Client: The target is basic phospholipase A2 ammodytoxin C from Vipera ammodytes ammodytes.

Target sequence: SLLEFGMMILGETGKNPLTSYSFYGCYCGVGGKGTPKDATDRCCFVHDCCYGNLPDCSPKTDRYKYHRENGAIVCGKGTSCENRICECDRAAAICFRKNLKTYNYIYRNYPDILCKEESEKC

Starting antibody Fv: VH: QVQLVQSGAEVKKPGASVKVSCKAFGYTSEQPNTHWVRQAPGQGLEWVGWINPYHGNTNYAQKFQGRVTMTRDTSISTAYMELSRLRSDDTAVYYCARGSGFWWNLAIWGQGTMVTVSS VL: DIQMTQSPSSVSASVGDRVTIACRASESIRRFLNWYQQRPGKAPQLLIYAANKLQSGVPSRFSGSGSGTDFTLTINSLQPEDFATYYCQQDSDDPLTFGGGTKLEIK

Co-folded model of the target and the binder:
């Protein structure tokens, strides 16, 4: 669920997941349209695509279990949906950490109206 | 249930370094960053920075950049803050603090460590 | 950096009074605003988080309000244990920043 995803983001990045990633660029948070603004926004684009591969799942509300082994995220055992949702979230959290150096505060509260370009295909 | 316990008071001369420890007891499902906050006598609260427990990355207030180093030892659940090239205006109580759950709302505080810098 | 301006710097009041303390951010922090109480010689204690949510164990005479840039802590019917220093603090963005504090003294 969004709760586990938020916890993963905090653990990977040290950033507040709500203020840092809820309205970032064109793909982080609600909606998704246009060209991703940077590498961090592309993490969200790929994550949206990952959820798109799960049309019969409920990623925002379905809770899953995970733990840490030497700092690494390890998805636990659950339903097929829960396991696949966890892996989508894990990949995005790692992607955010790897792109912290280029995280741009100008994009943190990016208006949807500025995402006018043709949407990139998954 | 969650508790932070800090190392004892320190007296230092100008130019020296001090290293303060903060040991955590009682864990949640995710461990939050450890924040450091200081308070000079009679003064307000000043954020120094944080350290992430999983990857050891840090974020320091600009004022302390180049003089502060935060580390952690995951095997004993302990975070450290080292402040170098001490000046008399570094005299303060140094607190460690952690958020509750996944937020920054510094719900859990250590007891504080008095660091006195005097000649 | 987000500057937090807190007023008044001190206030004198009597047991049973109602007191309000103001906090203003230099830019919108939405509702990412916390309030702390600090008694002399003690570490700060969280009272209010997310602008208006009471921390577990905090008496209901404490309340918070506001969003965006302007915030208020209200203490209804002051008790002897409420005489302390109060700090607001934003957690919208690093660096975390505190208001200058408001010392609440017995009249």
């Amino acid at each position: 669920s969004l709760l586990e995803f938020g916890m993963m983001i905090l653990g990977e990045t040290g950033k507040n997941p709500l203020t840092s990633y809820s309205f970032y660029g064109c793909y982080c948070g609600v909606g998704g349209k246009g060209t991703p603004k940077d590498a961090t926004d592309r993490c969200c684009f790929v994550h949206d695509c990952c959820y798109g591969n799960l049309p019969d799942c409920s990623p925002k509300t379905d809770r899953y279990k995970y733990h840490r082994e030497n700092g690494a995220i390890v998805c636990g055992k659950g339903t097929s949906c829960e396991n696949r949702i966890c892996e989508c979230d894990r990949a995005a959290a790692i992607c955010f950490r790897k792109n912290l150096k280029t995280y741009n505060y100008i994009y943190r509260n990016y208006p949807d109206i500025l995402c006018k370009e043709e949407s990139e295909k998954c | 249930q969650v508790q932070l316990v800090q190392s004892g008071a320190e007296v230092k001369k100008p130019g020296a370094s001090v290293k303060v420890s903060c040991k955590a007891f009682g864990y949640t499902s995710e461990q939050p960053n450890t924040h450091w906050v200081r308070q000079a006598p009679g003064q307000g609260l000043e954020w120094v920075g944080w350290i992430n427990p999983y990857h050891g990355n840090t974020n320091y207030a600009q004022k302390f950049q180049g003089r502060v180093t935060m580390t952690r030892d995951t095997s004993i659940s302990t975070a450290y803050m080292e402040l170098s090239r001490l000046r008399s205006d570094d005299t303060a109580v140094y607190y460690c603090a952690r958020g509750s759950g996944f937020w920054w709302n510094l719900a859990i505080w250590g007891q504080g460590t008095m660091v006195t810098v005097s000649s | 950096d987000i500057q937090m301006t807190q007023s008044p710097s001190s206030v004198s009041a009597s047991v049973g009074d109602r007191v309000t303390i103001a906090c203003r951010a230099s830019e919108s922090i939405r509702r990412f605003l916390n309030w702390y109480q600090q008694r002399p010689g003690k570490a700060p204690q969280l009272l209010i988080y997310a602008a208006n949510k009471l921390q577990s164990g905090v008496p209901s005479r404490f309340s918070g309000s506001g969003s965006g840039t302007d915030f208020t802590l209200t203490i209804n019917s002051l008790q002897p244990e409420d005489f302390a220093t109060y700090y607001c603090q934003q957690d919208s963005d690093d660096p975390l920043t505190f208001g200058g504090g408001t010392k609440l003294e017995i009249k």

Consultant: All the structures and binding changes here are computed predictions, not measurements.

Client: With each chain numbered sequentially, heavy as H:, light as L: and the target unprefixed, give me a call on H:Y54N: keep, cut, or indifferent?

Consultant: Cut; predicted binding worsens sharply. In CDR-H2, H:Y54 rests against G11, R68 and G71. Asparagine probably cannot fill the ring's space, and the mutant has no reliable modelled placement.

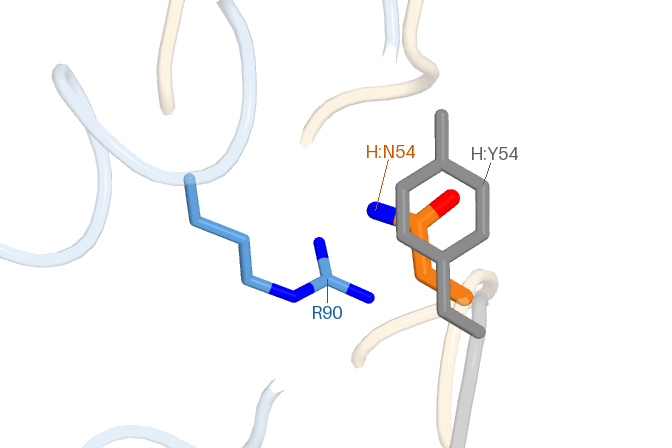
H:Y54N near target R90, with the old binder overlaid on the new pose, the old side chain gray, the new orange and target residues blue. The close-ups each come from a single predicted structure, whose polar contacts are dashed; the description keeps to bonds found in a majority of the models.

Client: Is L:S92N likely to be harmful to binding?

Consultant: No, it is predicted to be neutral. This CDR-L3 residue hydrogen-bonds to T19 through its backbone, which asparagine preserves. A backbone bond to R108 appears, but lost packing on M7, P17 and F23 may offset it.

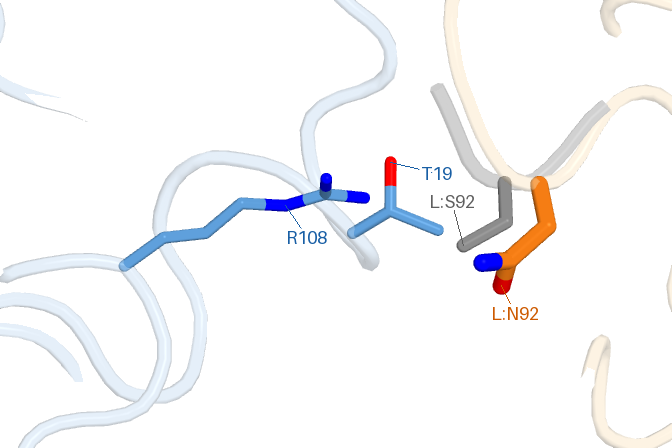
L:S92N beside target T19 and R108.

Client: Does H:W50S + H:Y54D show enhanced affinity over the reference, our best design so far?

Consultant: No, predicted affinity is greatly diminished. The CDR-H2 rings covering G14, G11 and R68 give way to small polar groups, and no dependable pose emerges. Lost packing is a plausible cause.

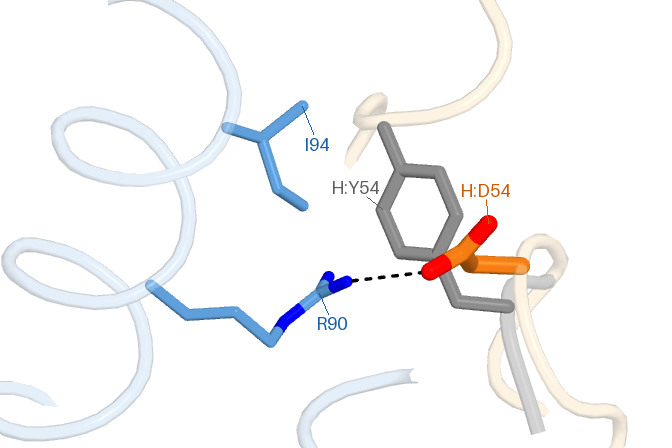
H:Y54D near target R90 and I94, with the old binder overlaid on the new pose.

Client: Give a verdict on H:W50Q + H:H55Q: tighter, looser, or same binding?

Consultant: Much looser, as modelled. H:W50 lies against G14, while H:H55 hydrogen-bonds to E12 and touches R97. Flexible glutamines may substitute poorly for flat rings, though their own contacts are too uncertain to read.

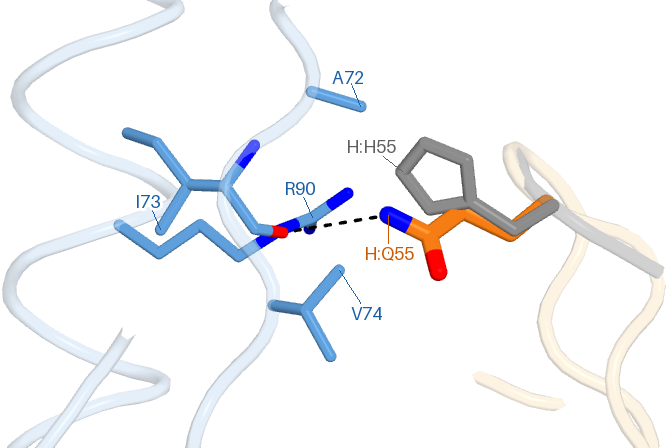
H:H55Q near target A72, I73, V74 and R90, with the old binder overlaid on the new pose.

Client: Keep, cut, or indifferent on H:E30I + H:F102A?

Consultant: Indifferent; predicted binding is flat. In CDR-H1, isoleucine gives up H:E30's hydrogen bond to Y66 and salt bridge with R68. It still touches M7, as does the CDR-H3 alanine. New packing by H:N33 and H:N52 on G14 may compensate.

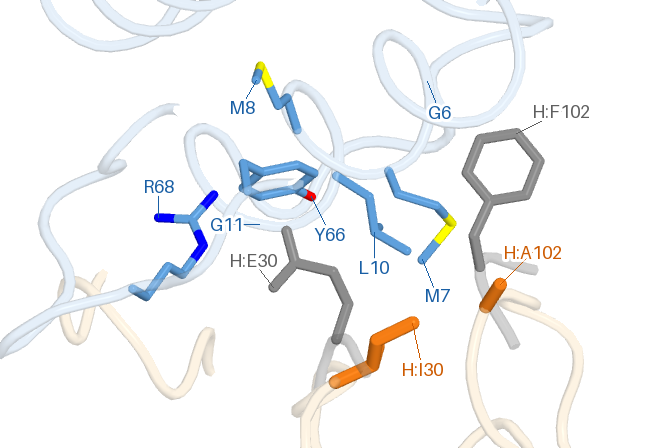
H:E30I + H:F102A with target M7, Y66 and R68.

Client: Is H:N52S + H:H55S + H:W104F likely to be harmful?

Consultant: Yes, it is predicted to be very harmful. In the reference, H:N52 bonds to G11's backbone, H:H55 meets E12 and R97, and H:W104 covers L10, N16 and P17. Every replacement shrinks its side chain and the pose becomes uncertain, but none can be blamed individually.

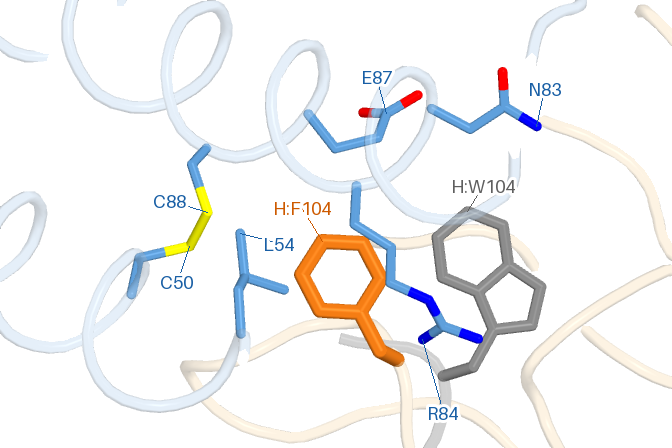
H:W104F near target L54, R84 and E87, with the old binder overlaid on the new pose.

Client: Does H:E30L + H:F102Q + L:F32W enhance affinity over the reference?

Consultant: No, computed affinity is comparable. Leucine retains packing on M7 and Y66 without glutamate's polar bonds. Glutamine leaves M7, which H:W103 now touches, perhaps compensating. In CDR-L1, tryptophan covers L18 and T19 as phenylalanine does.

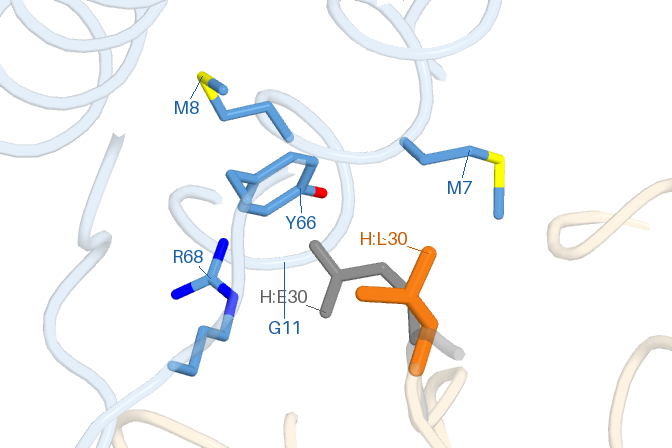
H:E30L with target M7, Y66 and R68.

Client: Tighter, looser, or the same for H:E30Q + L:R30F?

Consultant: The same, by prediction, so the starting design remains the reference. Glutamine keeps the Y66 hydrogen bond but lacks the charge for the R68 salt bridge. The phenylalanine loses L:R30's contact with F23. Neither lost interaction seems essential here.

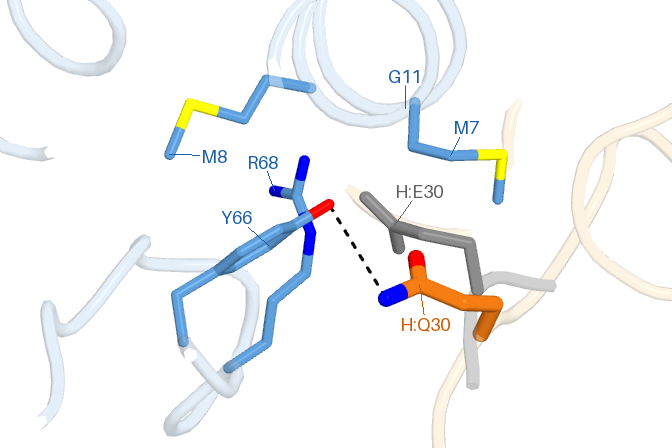
H:E30Q with target M7, Y66 and R68.

Client: What is your call on H:S29F + H:H55R + L:S92N?

Consultant: Keep; predicted binding improves, and this becomes the reference. H:F29 reaches Y66, whereas serine has no stable contact. H:R55 still lies against E12 and R97, though it loses the E12 hydrogen bond and brings positive charge near R97. L:N92's backbone bonds to R108 instead of T19, and H:F102 gains L3 and L18. Added hydrophobic packing may explain the gain. L:S92N alone is neutral, which points toward the heavy-chain pair without separating them.

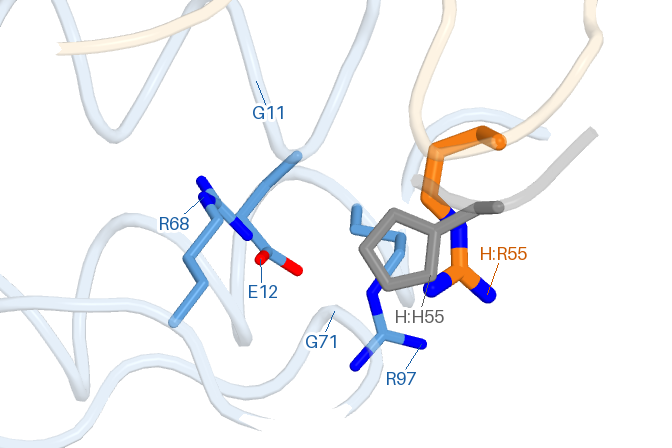
H:H55R with target E12, R68 and R97.

Client: Is H:G101Y + L:R30K likely to hurt binding?

Consultant: Yes, severe harm is predicted, with no trustworthy pose. H:G101 in CDR-H3 only grazes M7 and L10, and may leave no room for tyrosine. Lysine might also fail to reproduce L:R30's packing on F23 and hydrogen bond to N109.

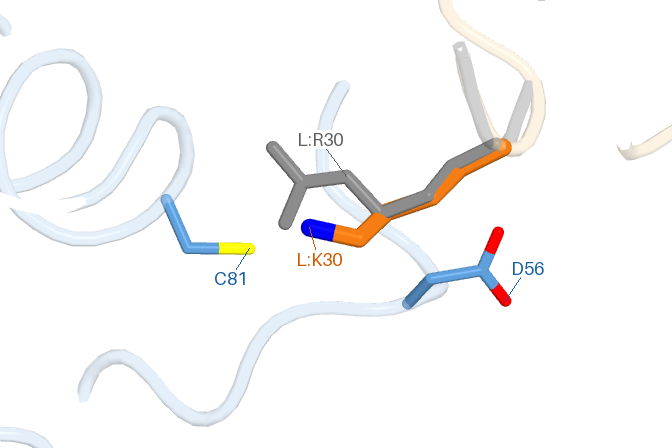
L:R30K near target D56 and C81, with the old binder overlaid on the new pose.

Client: Does the H:W104Y mutant show enhanced affinity?

Consultant: Yes, predicted affinity is enhanced, making it the reference. Tyrosine preserves this CDR-H3 position's packing on L10, K15 and N16 and adds a hydrogen bond to G14's backbone. The smaller ring, the hydroxyl or both may help. Elsewhere, H:F29 gains M7 and H:R55 bonds to G71's backbone.

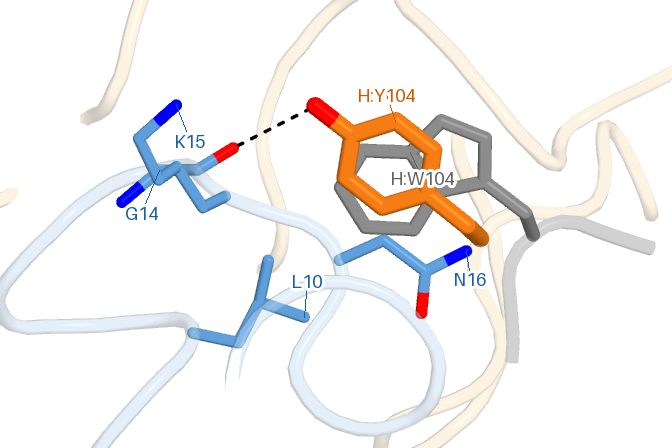
H:W104Y with target L10, G14, K15 and N16.

Client: What is the verdict on H:E30L + H:F102I + L:F32S?

Consultant: Looser, as predicted. Leucine loses the bonds to Y66 and R68, isoleucine keeps L3, G6 and L18 but drops M7, and serine abandons L18 and scarcely reaches T19. H:F29 also leaves M7 and Y66. Thinner hydrophobic coverage probably contributes.

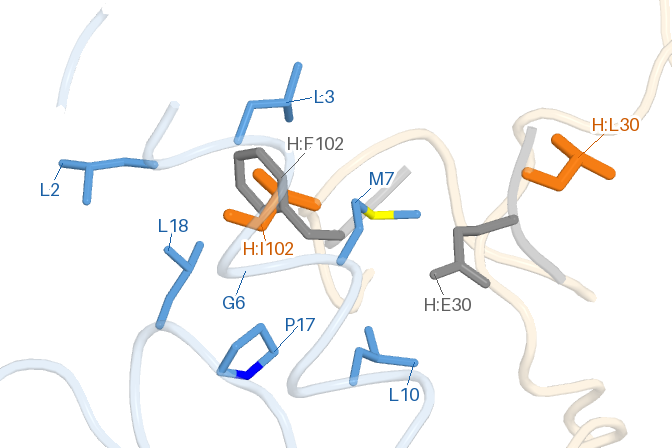
H:F102I + H:E30L with target L3, G6, M7 and L18.

Client: Keep, cut, or indifferent on L:N92Q?

Consultant: Indifferent; modelled binding is flat, so asparagine stays. The longer glutamine retains the backbone bond to T19 and leans against that residue, but loses the bond to R108, apparently an even trade.

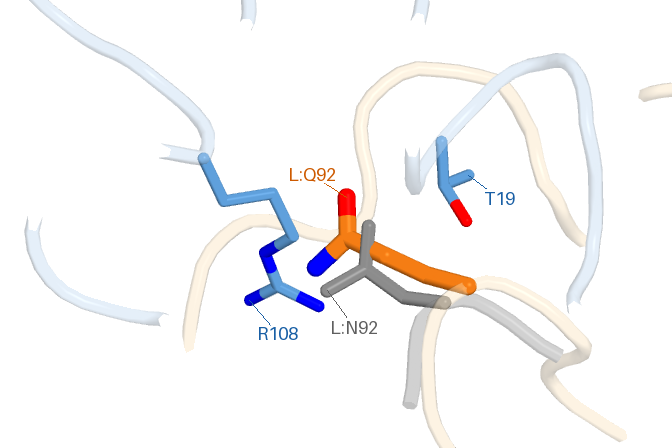
L:N92Q beside target T19 and R108.

Client: Is H:S100L + H:Y104F likely to be harmful?

Consultant: No, it is predicted to be slightly beneficial and becomes the reference. Phenylalanine holds L10 and N16 but loses K15 and the G14 hydrogen bond, so the hydroxyl appears dispensable here. Neither H:S100 nor H:L100 steadily touches the target, but H:F102 gains L10 and P17. CDR-H3 may settle differently, through either replacement.

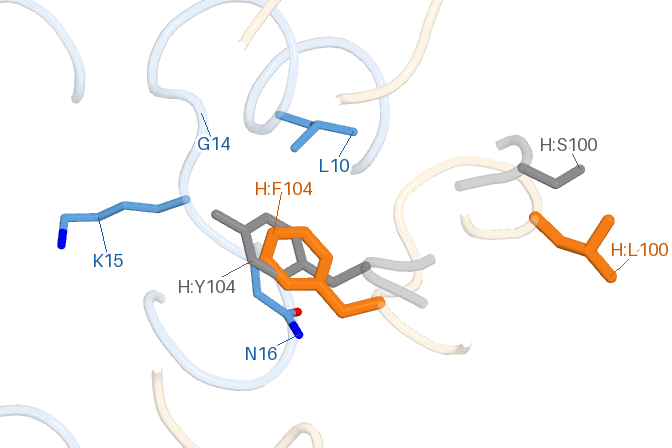
H:S100L + H:Y104F with target L10, G14, K15 and N16.

Client: Does H:R55P + L:D91T enhance affinity over the reference?

Consultant: No, expected affinity is greatly diminished. Proline keeps R97 but loses E12, and its constrained backbone may distort CDR-H2. H:F29's packing and H:E30's hydrogen bond at Y66 also disappear. L:T91, like the aspartate, only brushes N16 and T19, so proline is the likelier cause, though it is not tested alone.

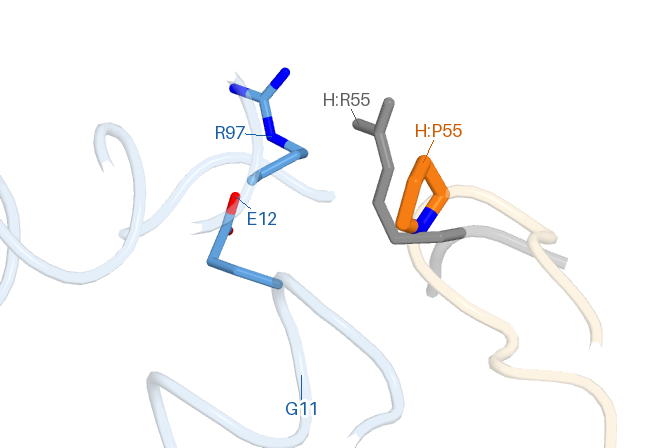
H:R55P with target G11, E12 and R97.

Client: Tighter, looser, or the same for H:E30Y + H:F102V + H:F104S?

Consultant: Far looser, by prediction. Tyrosine touches M7 and Y66 but forfeits glutamate's polar bonds. Valine no longer reaches L3 or L10, and serine loses L10 and hardly meets N16. Removing these CDR-H3 rings probably uncovers hydrophobic target surface.

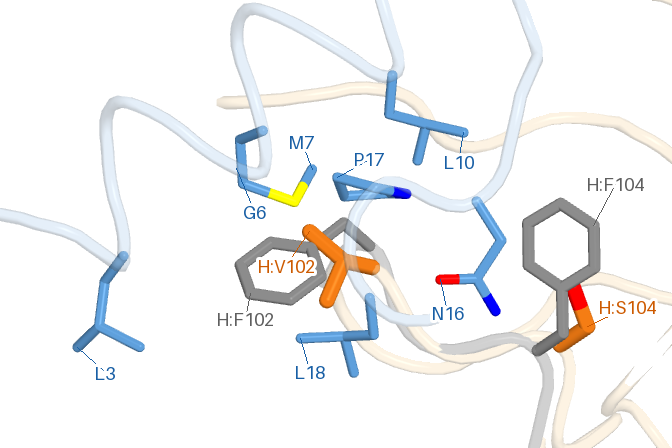
H:F102V + H:F104S with target L3, M7, L10, N16 and L18.

Client: Which design comes out best overall?

Consultant: The one carrying H:S29F + H:H55R + H:S100L + H:W104F + L:S92N. It is predicted to bind far better than the start, with a confidently modelled interface.

Final sequence: VH: QVQLVQSGAEVKKPGASVKVSCKAFGYTFEQPNTHWVRQAPGQGLEWVGWINPYRGNTNYAQKFQGRVTMTRDTSISTAYMELSRLRSDDTAVYYCARGLGFWFNLAIWGQGTMVTVSS VL: DIQMTQSPSSVSASVGDRVTIACRASESIRRFLNWYQQRPGKAPQLLIYAANKLQSGVPSRFSGSGSGTDFTLTINSLQPEDFATYYCQQDNDDPLTFGGGTKLEIK

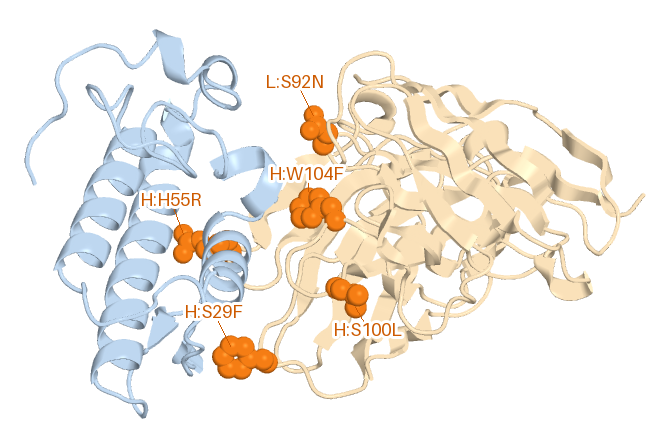
The whole final complex, with the target pale blue, the binder pale orange and side chains that differ from the start as orange spheres.

Client: What does this target want from a binder?

Consultant: The predictions favor aromatic cover for its hydrophobic helical surface: H:F102 across L3, M7, L10, P17 and L18, H:W103 and L:F32 on L18, and phenylalanine or tyrosine at H:104 against L10 and N16. In CDR-H2 they favor keeping the rings of H:W50 and H:Y54 over G14 and G11, with histidine or arginine at H:55 against E12 and R97.

Around this core, H:F29 meets Y66, while H:N33, H:N52 and H:N57 hydrogen-bond to the target's backbone. H:E30 and L:D93 pair with R68 and R108, although H:30 accepts uncharged residues in the starting background. L:92 bonds through its backbone and tolerates serine, asparagine or glutamine.

The predictions argue against a small polar residue at H:54 and against stripping several rings at once. Bulk at H:101 and proline at H:55 also look worth avoiding, though that evidence comes only from combined replacements.